Sequence variants of a minibinder against a Chlamydomonadales peptidase A2 domain-containing protein

Target sequence: MCERLLGELCVRVRVMCRVKIRGNIINVFLLVDTGAPVTEFSPSVFTALGCDAVPVAAMVNLGGYRRTQVRLCDQGEHGNHRDIPILGADFMKRHNCLLQVNYADETVTIRFP

Starting binder sequence: RFTVEVTFRLRRLDPDRRMVTVQVKILDENGEVVEEFFWMMVFPASSEPNVEVVVSMPDGRIVDVVRNLR

Predicted structure:
Amino acid sequence: MCERLLGELCVRVRVMCRVKIRGNIINVFLLVDTGAPVTEFSPSVFTALGCDAVPVAAMVNLGGYRRTQVRLCDQGEHGNHRDIPILGADFMKRHNCLLQVNYADETVTIRFP
Amino acid sequence: RFTVEVTFRLRRLDPDRRMVTVQVKILDENGEVVEEFFWMMVFPASSEPNVEVVVSMPDGRIVDVVRNLR
């Protein structure tokens, strides 16, 4: 699993973001994953936001960024479904985020404007 | 908005010891550093520690960075 390899070899980054949809606000830790093309919420995040039915996609205020598209993470039919919210490349590109790993210098730099 | 930069630098002190230095910079919207922290830790050369840094930003956001030092 790609997630396990990242955890063993380099850096794992999570960011806690305030998520708002309509009148509901929660704090969510999202795994920063440059390998994920889209930002995904787990079903539990939508339930905590007060959604009676878990949507396939929604527009939320994520970390102060209004109209952020998030999708429901894919669920395996018979395997463990990961309940891990993901901050994906879509968000990082849109907001000019930086994740820099310099293995030669043993340096990791993370910037989220 | 605030930006967090976390830098880990691993160095070998001698055959028996390694050192990690951690530098955290918090920058404002103009790219100016508003907070900066620096510390170092020394480990046995045979160890493989996880170094975790939790950064609380002025706007209430929390960034959690884990580096495995293999």

All structures and binding effects below were predicted by computation, and none is an experimental finding.

The first variant was R1E+F8V. Binder Arg1, in a loop, grazed target Tyr65 and Pro113, while Phe8, in strand 1, lay against target Val108. The pair seemed not to matter for predicted binding, and the starting design remained the incumbent. Glu1 made no lasting contact, and Val8 formed a backbone hydrogen bond with Val108, which may have offset the loss of the ring.

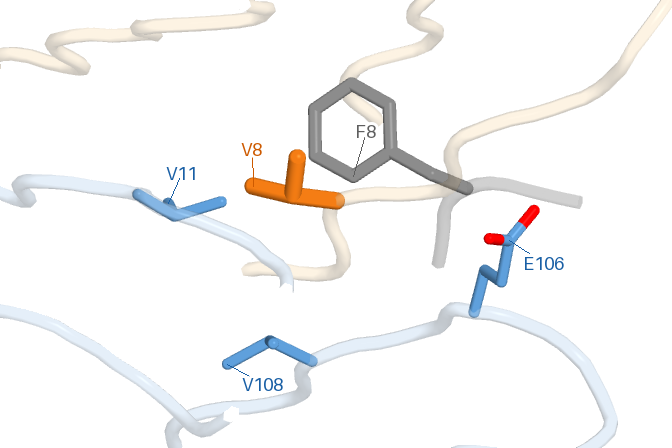
F8V with target Val11, Glu106 and Val108; close-ups show the old side chain in gray, the new one in orange and target residues in blue. Throughout, dashed lines are the polar contacts of just the one model drawn; some don't hold up in repeat predictions, and the text doesn't count them.

T7V+L10A altered strand 1, where binder Thr7 rested on target Thr107 and Leu10 brushed target Glu106. Following these mutations, the complex showed impaired predicted binding, and they were dropped. No reliable pose emerged, so the loss of the threonine hydroxyl could not be separated from that of the leucine's bulk.

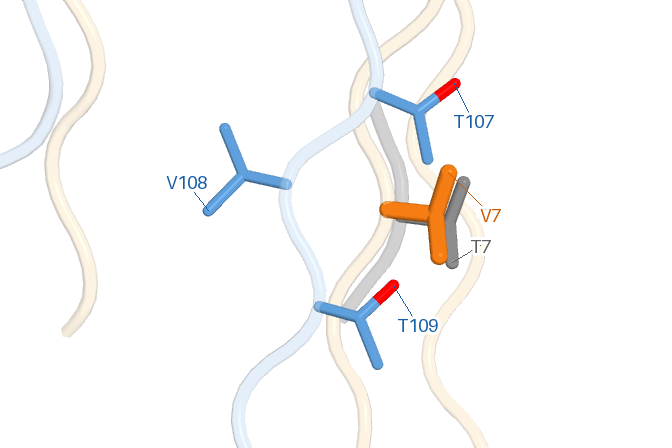
T7V, overlaid on the earlier pose, with target Thr107, Val108 and Thr109.

M57F replaced a strand 4 methionine that had no persistent contact with the target. After this mutation, the binder showed a large predicted gain in affinity and became the incumbent. Phe57 packed against target Val15 and Phe112 and formed a backbone hydrogen bond with Met16. Elsewhere, binder Glu5 settled against target Arg111, and binder Arg18 and Glu48 formed salt bridges with target Glu8 and Arg4, respectively. The rigid ring probably anchored the strand on a hydrophobic patch that the flexible methionine had left unused.

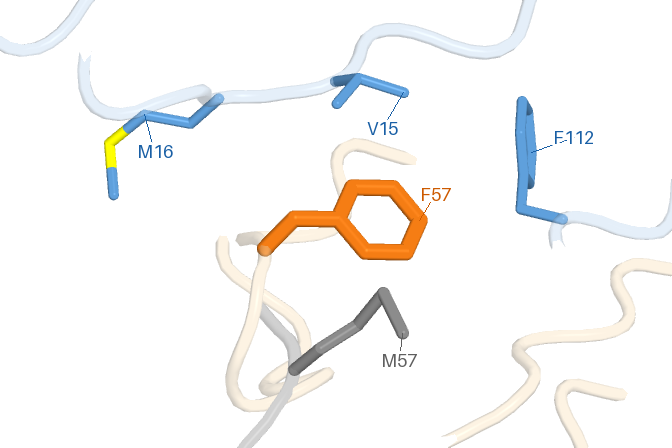
M57F with target Val15, Met16 and Phe112, the old binder overlaid on the new pose.

N50D placed a negative charge in strand 4, where binder Asn50 lay against target Cys10. It appeared to make little difference to modelled binding and was not retained. Asp50 kept that contact and added a salt bridge with target Arg12. An exposed ion pair may barely repay the cost of stripping water from its charges.

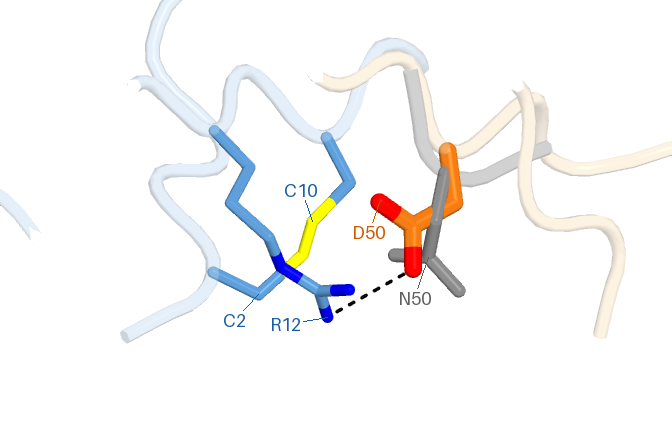
N50D with target Cys2, Cys10 and Arg12.

F8L+V54Q changed both contacting strands. Binder Phe8 now lay against target Val11 and Val13, with a backbone hydrogen bond to Val108, and binder Val54 rested on target Arg14 and Phe29. Following the mutations, predicted binding was severely impaired, and the incumbent stood. The variant could not be placed with confidence. Shrinking one hydrophobic contact and making another polar could both have contributed.

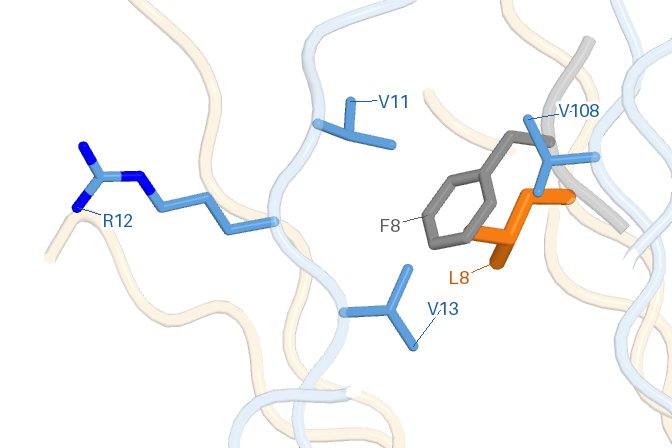
F8L with target Val11, Arg12, Val13 and Val108.

V54A trimmed the same binder valine, the one touching target Arg14 and Phe29. The binder lost predicted affinity relative to the incumbent, which was kept. The pose shifted, bringing Ala54 against target Met16. Binder Leu10 and Val55 found target Leu6 and Val15, and Glu48 traded target Arg4 for Arg12, but Glu5 and Phe8 lost their packing on target Arg111 and Val11. Valine's branched, strand-favoring side chain probably helped hold the binder in position.

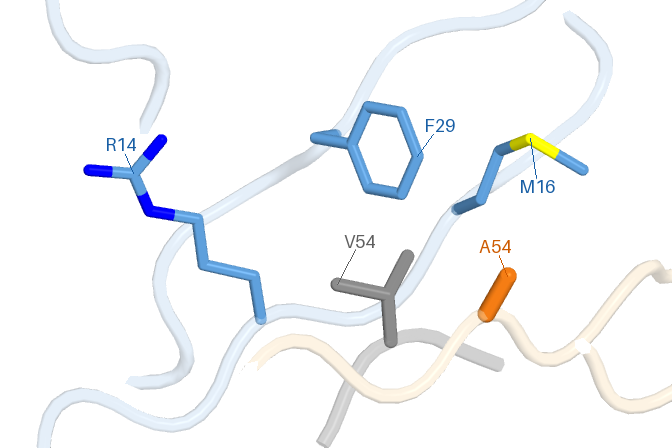
V54A with target Arg14, Met16 and Phe29.

P49L+N50F altered the entry to strand 4. Binder Pro49, in the loop, touched target Leu9 and formed a backbone hydrogen bond with Cys10, against which Asn50 also lay. The pair was predicted to hurt binding badly and was discarded. No dependable pose was obtained. A loss of proline's rigidity or crowding by the larger side chains might have disturbed this end of the strand.

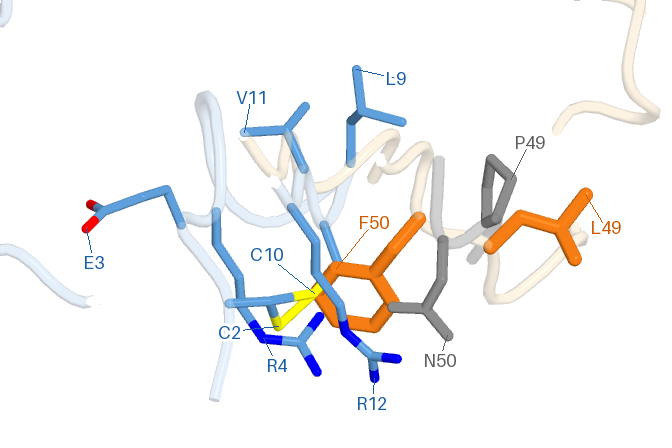
P49L+N50F, overlaid on the earlier pose, with target Cys2, Glu3, Arg4 and Leu9 to Arg12.

V53Y enlarged a strand 4 residue whose backbone was hydrogen-bonded to target Arg12 and Arg14. Following this mutation, the complex showed weaker computed binding, and the incumbent was unchanged. Tyr53 kept those bonds and reached target Val11, but binder Phe8 lost that same valine, and the salt bridges from binder Arg18 and Glu48 disappeared. The tyrosine may have competed with Phe8 for space.

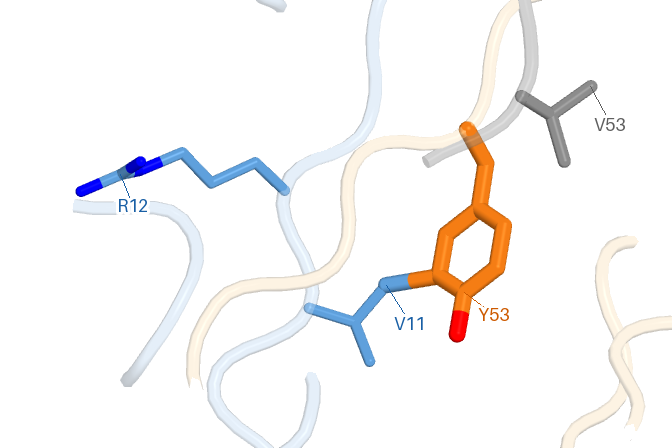
V53Y with target Val11 and Arg12.

V6I+E48I combined mutations in strand 1 and a loop. Binder Val6 shared a backbone hydrogen bond with target Ile110, and Glu48 formed a salt bridge with target Arg4. After these mutations, the binder gained predicted affinity, and both were carried forward. Ile6 preserved the backbone bond, Ile48 only skimmed target Arg4, Glu8, Leu9 and Cys10, and binder Pro58 came to rest on target Gly63. The salt bridge was apparently dispensable, but the contacts did not clearly explain the gain, and neither mutation was tested alone.

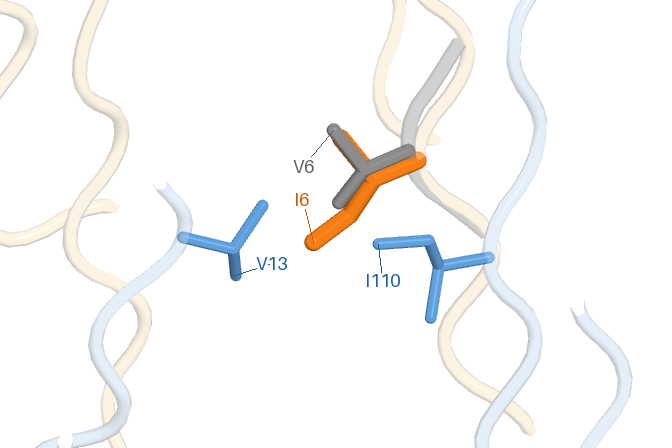
V6I with target Val13 and Ile110.

N50D was then applied to this incumbent, in which binder Asn50 still lay against target Cys10. This time it seemed to hurt predicted binding, and it was rejected. Asp50 moved onto target Arg12 and formed a salt bridge with Arg14, while binder Pro49 and Val51 lost their backbone bonds to target Cys10 and Val20 left target Leu9. Taken with the earlier neutral result, this suggested that aspartate was tolerated only while the nearby strand pairing stayed intact.

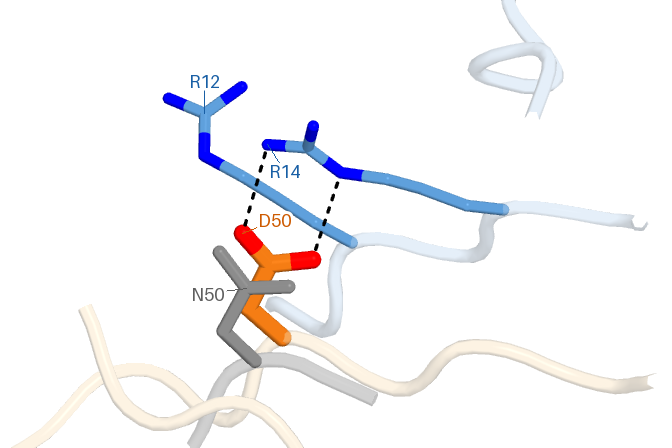
N50D with target Arg12 and Arg14, the old binder overlaid on the new pose.

S47E+E52R changed binder Ser47, a loop residue with no regular target contact, and Glu52, which lay in strand 4 against target Arg12 and Arg14 and formed a salt bridge with the latter. Following the mutations, modelled binding deteriorated sharply, and neither was kept. There was no trustworthy pose to inspect. Placing a positive charge beside the target arginines was a plausible cause, although a contribution from Glu47 could not be excluded.

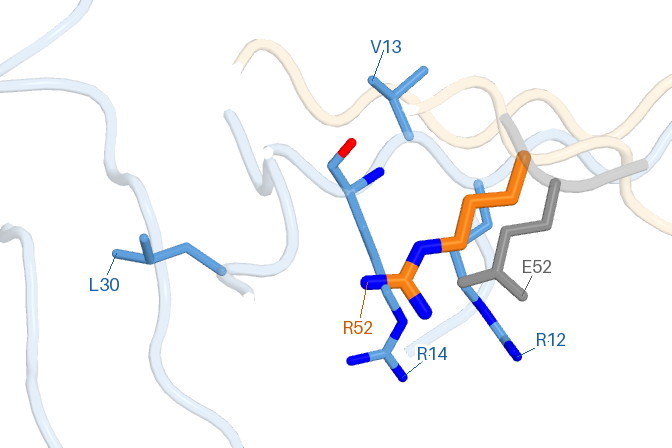
E52R, overlaid on the earlier pose, with target Arg12, Val13, Arg14 and Leu30.

N50D+E52R replaced binder Asn50, on target Cys10, together with the glutamate facing target Arg12 and Arg14. The binder showed a large loss of predicted affinity, leaving the incumbent in place. Its position was again uncertain. N50D alone had been less damaging on this background, which suggested that the charge reversal added to the harm.

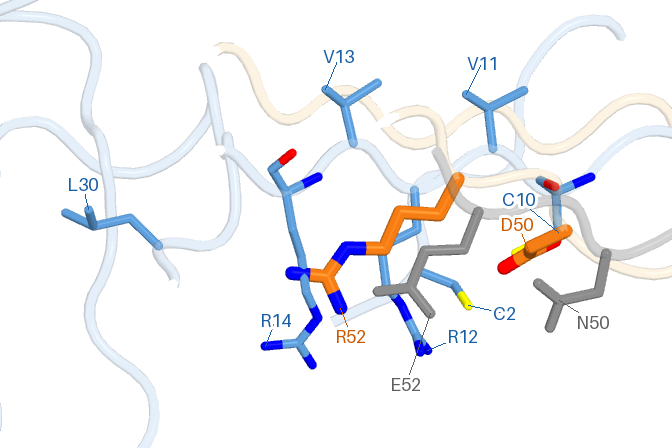
N50D+E52R, overlaid on the earlier pose, with target Cys2, Cys10 to Arg14, and Leu30.

G60R added a long side chain in strand 5, where the binder's glycine had no sustained target contact. It was predicted to help binding, and the variant became the incumbent. Arg60 hydrogen-bonded to target Tyr65 and to the backbone of Phe112 and Pro113. Binder Phe57 gained packing on Tyr65 and a backbone bond to target Arg18, and Ser56 settled on target Met16. Arginine's reach and hydrogen-bond donors probably suited the end of the target chain and steadied the neighboring anchor.

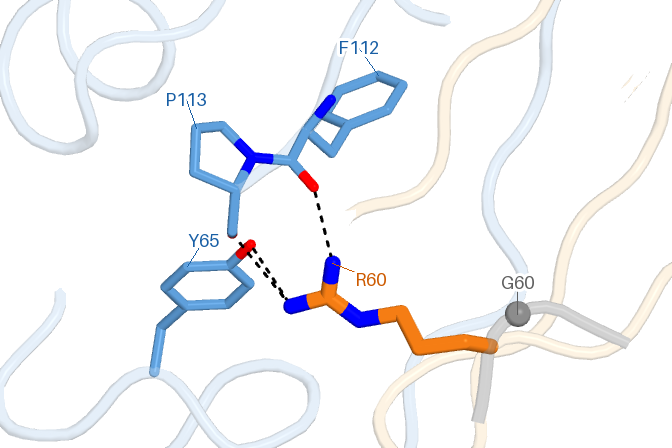
G60R with target Tyr65, Phe112 and Pro113.

P58E replaced a binder loop proline resting on target Arg18 and Gly63. Following this mutation, predicted binding was essentially unchanged, and the proline stayed. Glu58 kept both contacts and hydrogen-bonded to the backbone of target Arg18. Binder Arg1 engaged target Gly64 and Tyr65, and Phe57 reached target Leu62, but Phe57 lost its backbone bond to target Arg18 and Ser56 left target Met16. These changes presumably cancelled out.

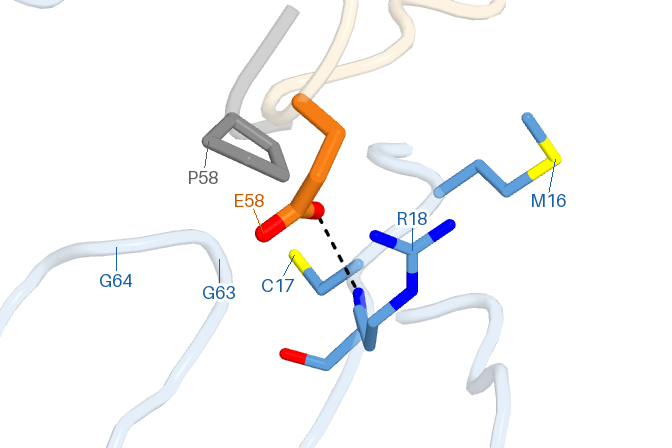
P58E with target Met16, Cys17, Arg18, Gly63 and Gly64.

F8L+E52R changed binder Phe8, now seated on target Val11, Val13 and Val108, and Glu52, still paired with target Arg14. After the mutations, the binder fell below the incumbent in predicted affinity and was set aside. Leu8 kept the backbone bond to Val108 but packed only on Val13. Arg52 lay against target Arg14 and Phe29, bringing like charges together, and binder Asn50 and Pro58 lost target Cys10 and Arg18, respectively. Both reduced packing and repulsion could have contributed.

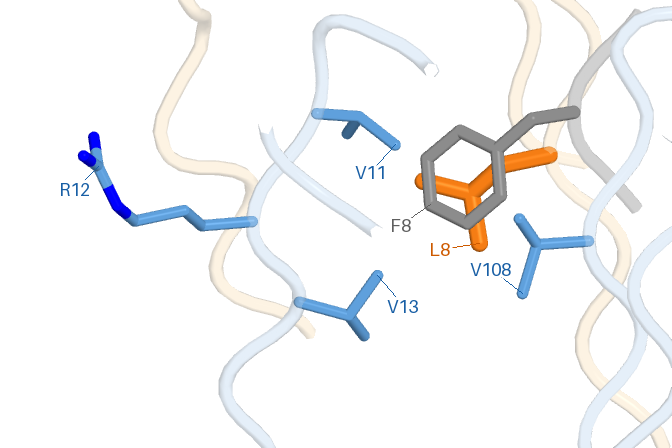
F8L with target Val11, Arg12, Val13 and Val108.

F8L+P58E altered the same binder phenylalanine on the target valines, along with the proline on target Arg18 and Gly63. The pair seemed to hurt computed binding and was not adopted. Leu8 retained its backbone bond but packed only on Val11, and Glu58 touched only Arg18. As with P58E alone, binder Arg1 gained target Tyr65, while the Ser56 contact and the Phe57 backbone bond to target Arg18 were lost. Since P58E had been neutral, the likelier cause was leucine's failure to span the valine patch.

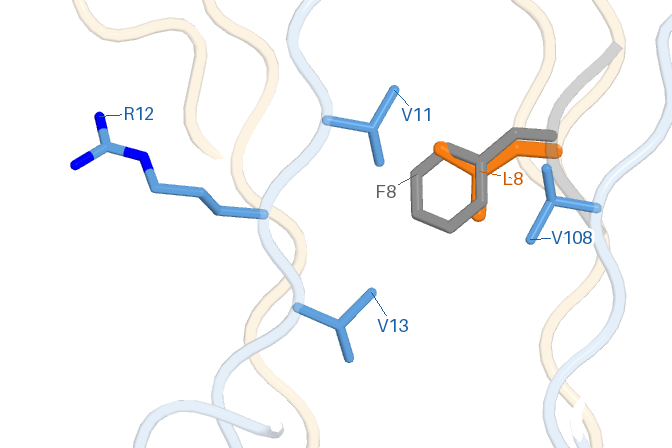
F8L with target Val11, Arg12, Val13 and Val108.

E52R by itself replaced the binder glutamate lying against target Arg12 and Arg14. Following this mutation, the complex showed impaired predicted binding, and the glutamate was retained. Arg52 still touched both arginines, but the salt bridge with Arg14 gave way to a close approach of like charges, and binder Phe57 lost target Tyr65. This supported an electrostatic explanation consistent with every variant containing E52R.

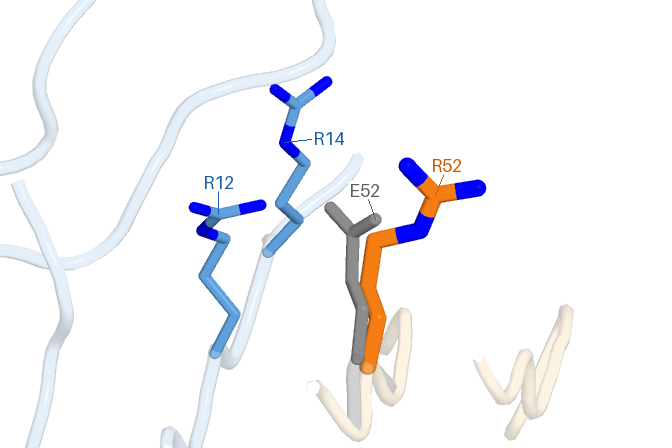
E52R with target Arg12 and Arg14.

F57Y added a hydroxyl to the binder ring that sat among target Val15, Cys17, Gly63, Tyr65 and Phe112, with backbone bonds to Met16 and Arg18. The binder's expected affinity fell, and the incumbent stood. Tyr57 reached target Phe91 but lost Gly63, Phe112 and the bond to Arg18. Binder Pro58 also left target Arg18, and Arg60 lost its hydrogen bonds to target Tyr65 and Phe112. The hydroxyl probably fitted poorly in this largely nonpolar pocket and displaced the ring.

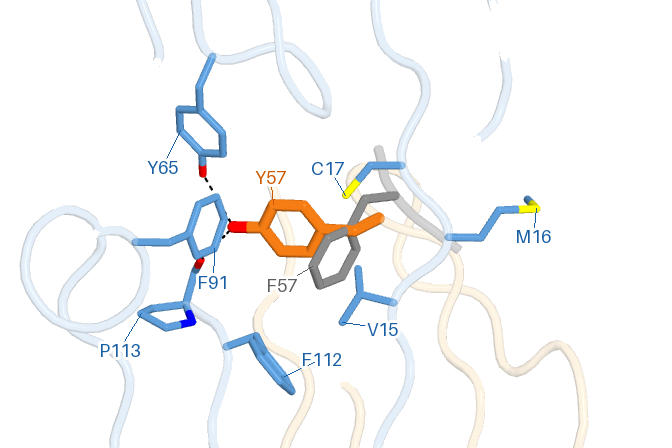
F57Y with target Val15, Met16, Cys17, Tyr65, Phe91, Phe112 and Pro113.

F8N+V54F replaced binder Phe8, on target Val11, Val13 and Val108, and binder Val54, on target Arg14 and Phe29. The pair was predicted to be very harmful to binding and was discarded. No credible pose resulted. A polar amide would suit the valines poorly, and a ring at position 54 might have been too bulky, but the effects were not separated.

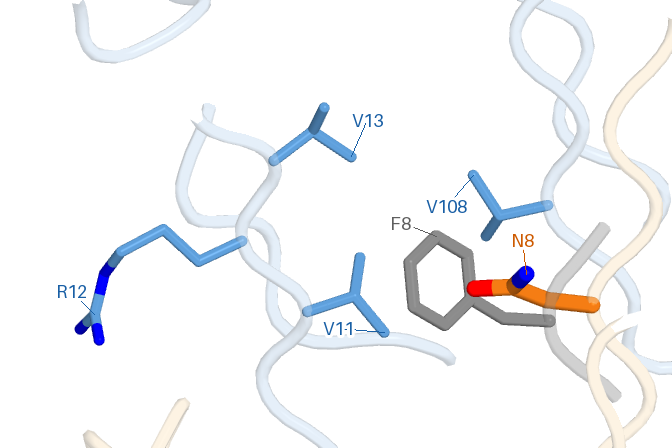
F8N, overlaid on the earlier pose, with target Val11, Arg12, Val13 and Val108.

The best design carried V6I+E48I+M57F+G60R. Its predicted binding was far better than that of the starting design, and its interface was modelled with confidence.

Final binder sequence: RFTVEITFRLRRLDPDRRMVTVQVKILDENGEVVEEFFWMMVFPASSIPNVEVVVSFPDRRIVDVVRNLR

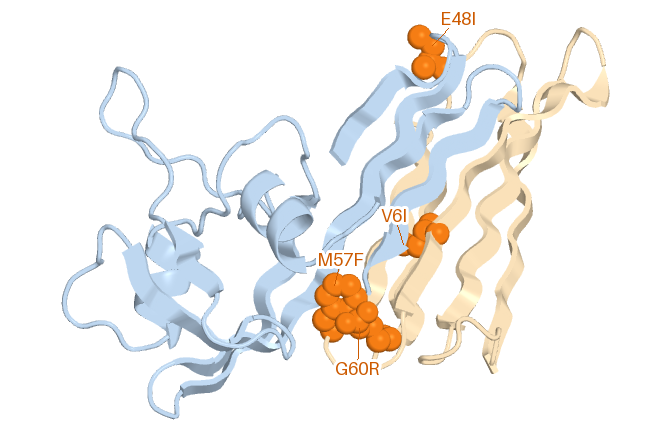
The final complex, with the target in pale blue, the binder in pale orange and side chains that differ from the start as orange spheres.

Overall, the predictions favored a binder that paired its backbone with the target along two edges: strand 1 with target Glu106 to Phe112, and Pro49 through strand 4 with target Cys10 to Arg18. The preferred binder side chains were phenylalanine at 57 for the pocket around target Val15 and Phe112, phenylalanine at 8 for the valine patch once that anchor was present, and compact valines at 53 and 54. Glutamate at 52 complemented target Arg14, and arginine at 60 reached target Tyr65 and the chain end. Isoleucines at 6 and 48 were favored as a pair. The predictions argued against a positive charge at 52, tyrosine at 53 or 57, alanine at 54 and probably leucine at 8. They also favored keeping Pro49 and Asn50, since an added salt bridge brought no benefit at position 50 and did not make up for lost backbone pairing.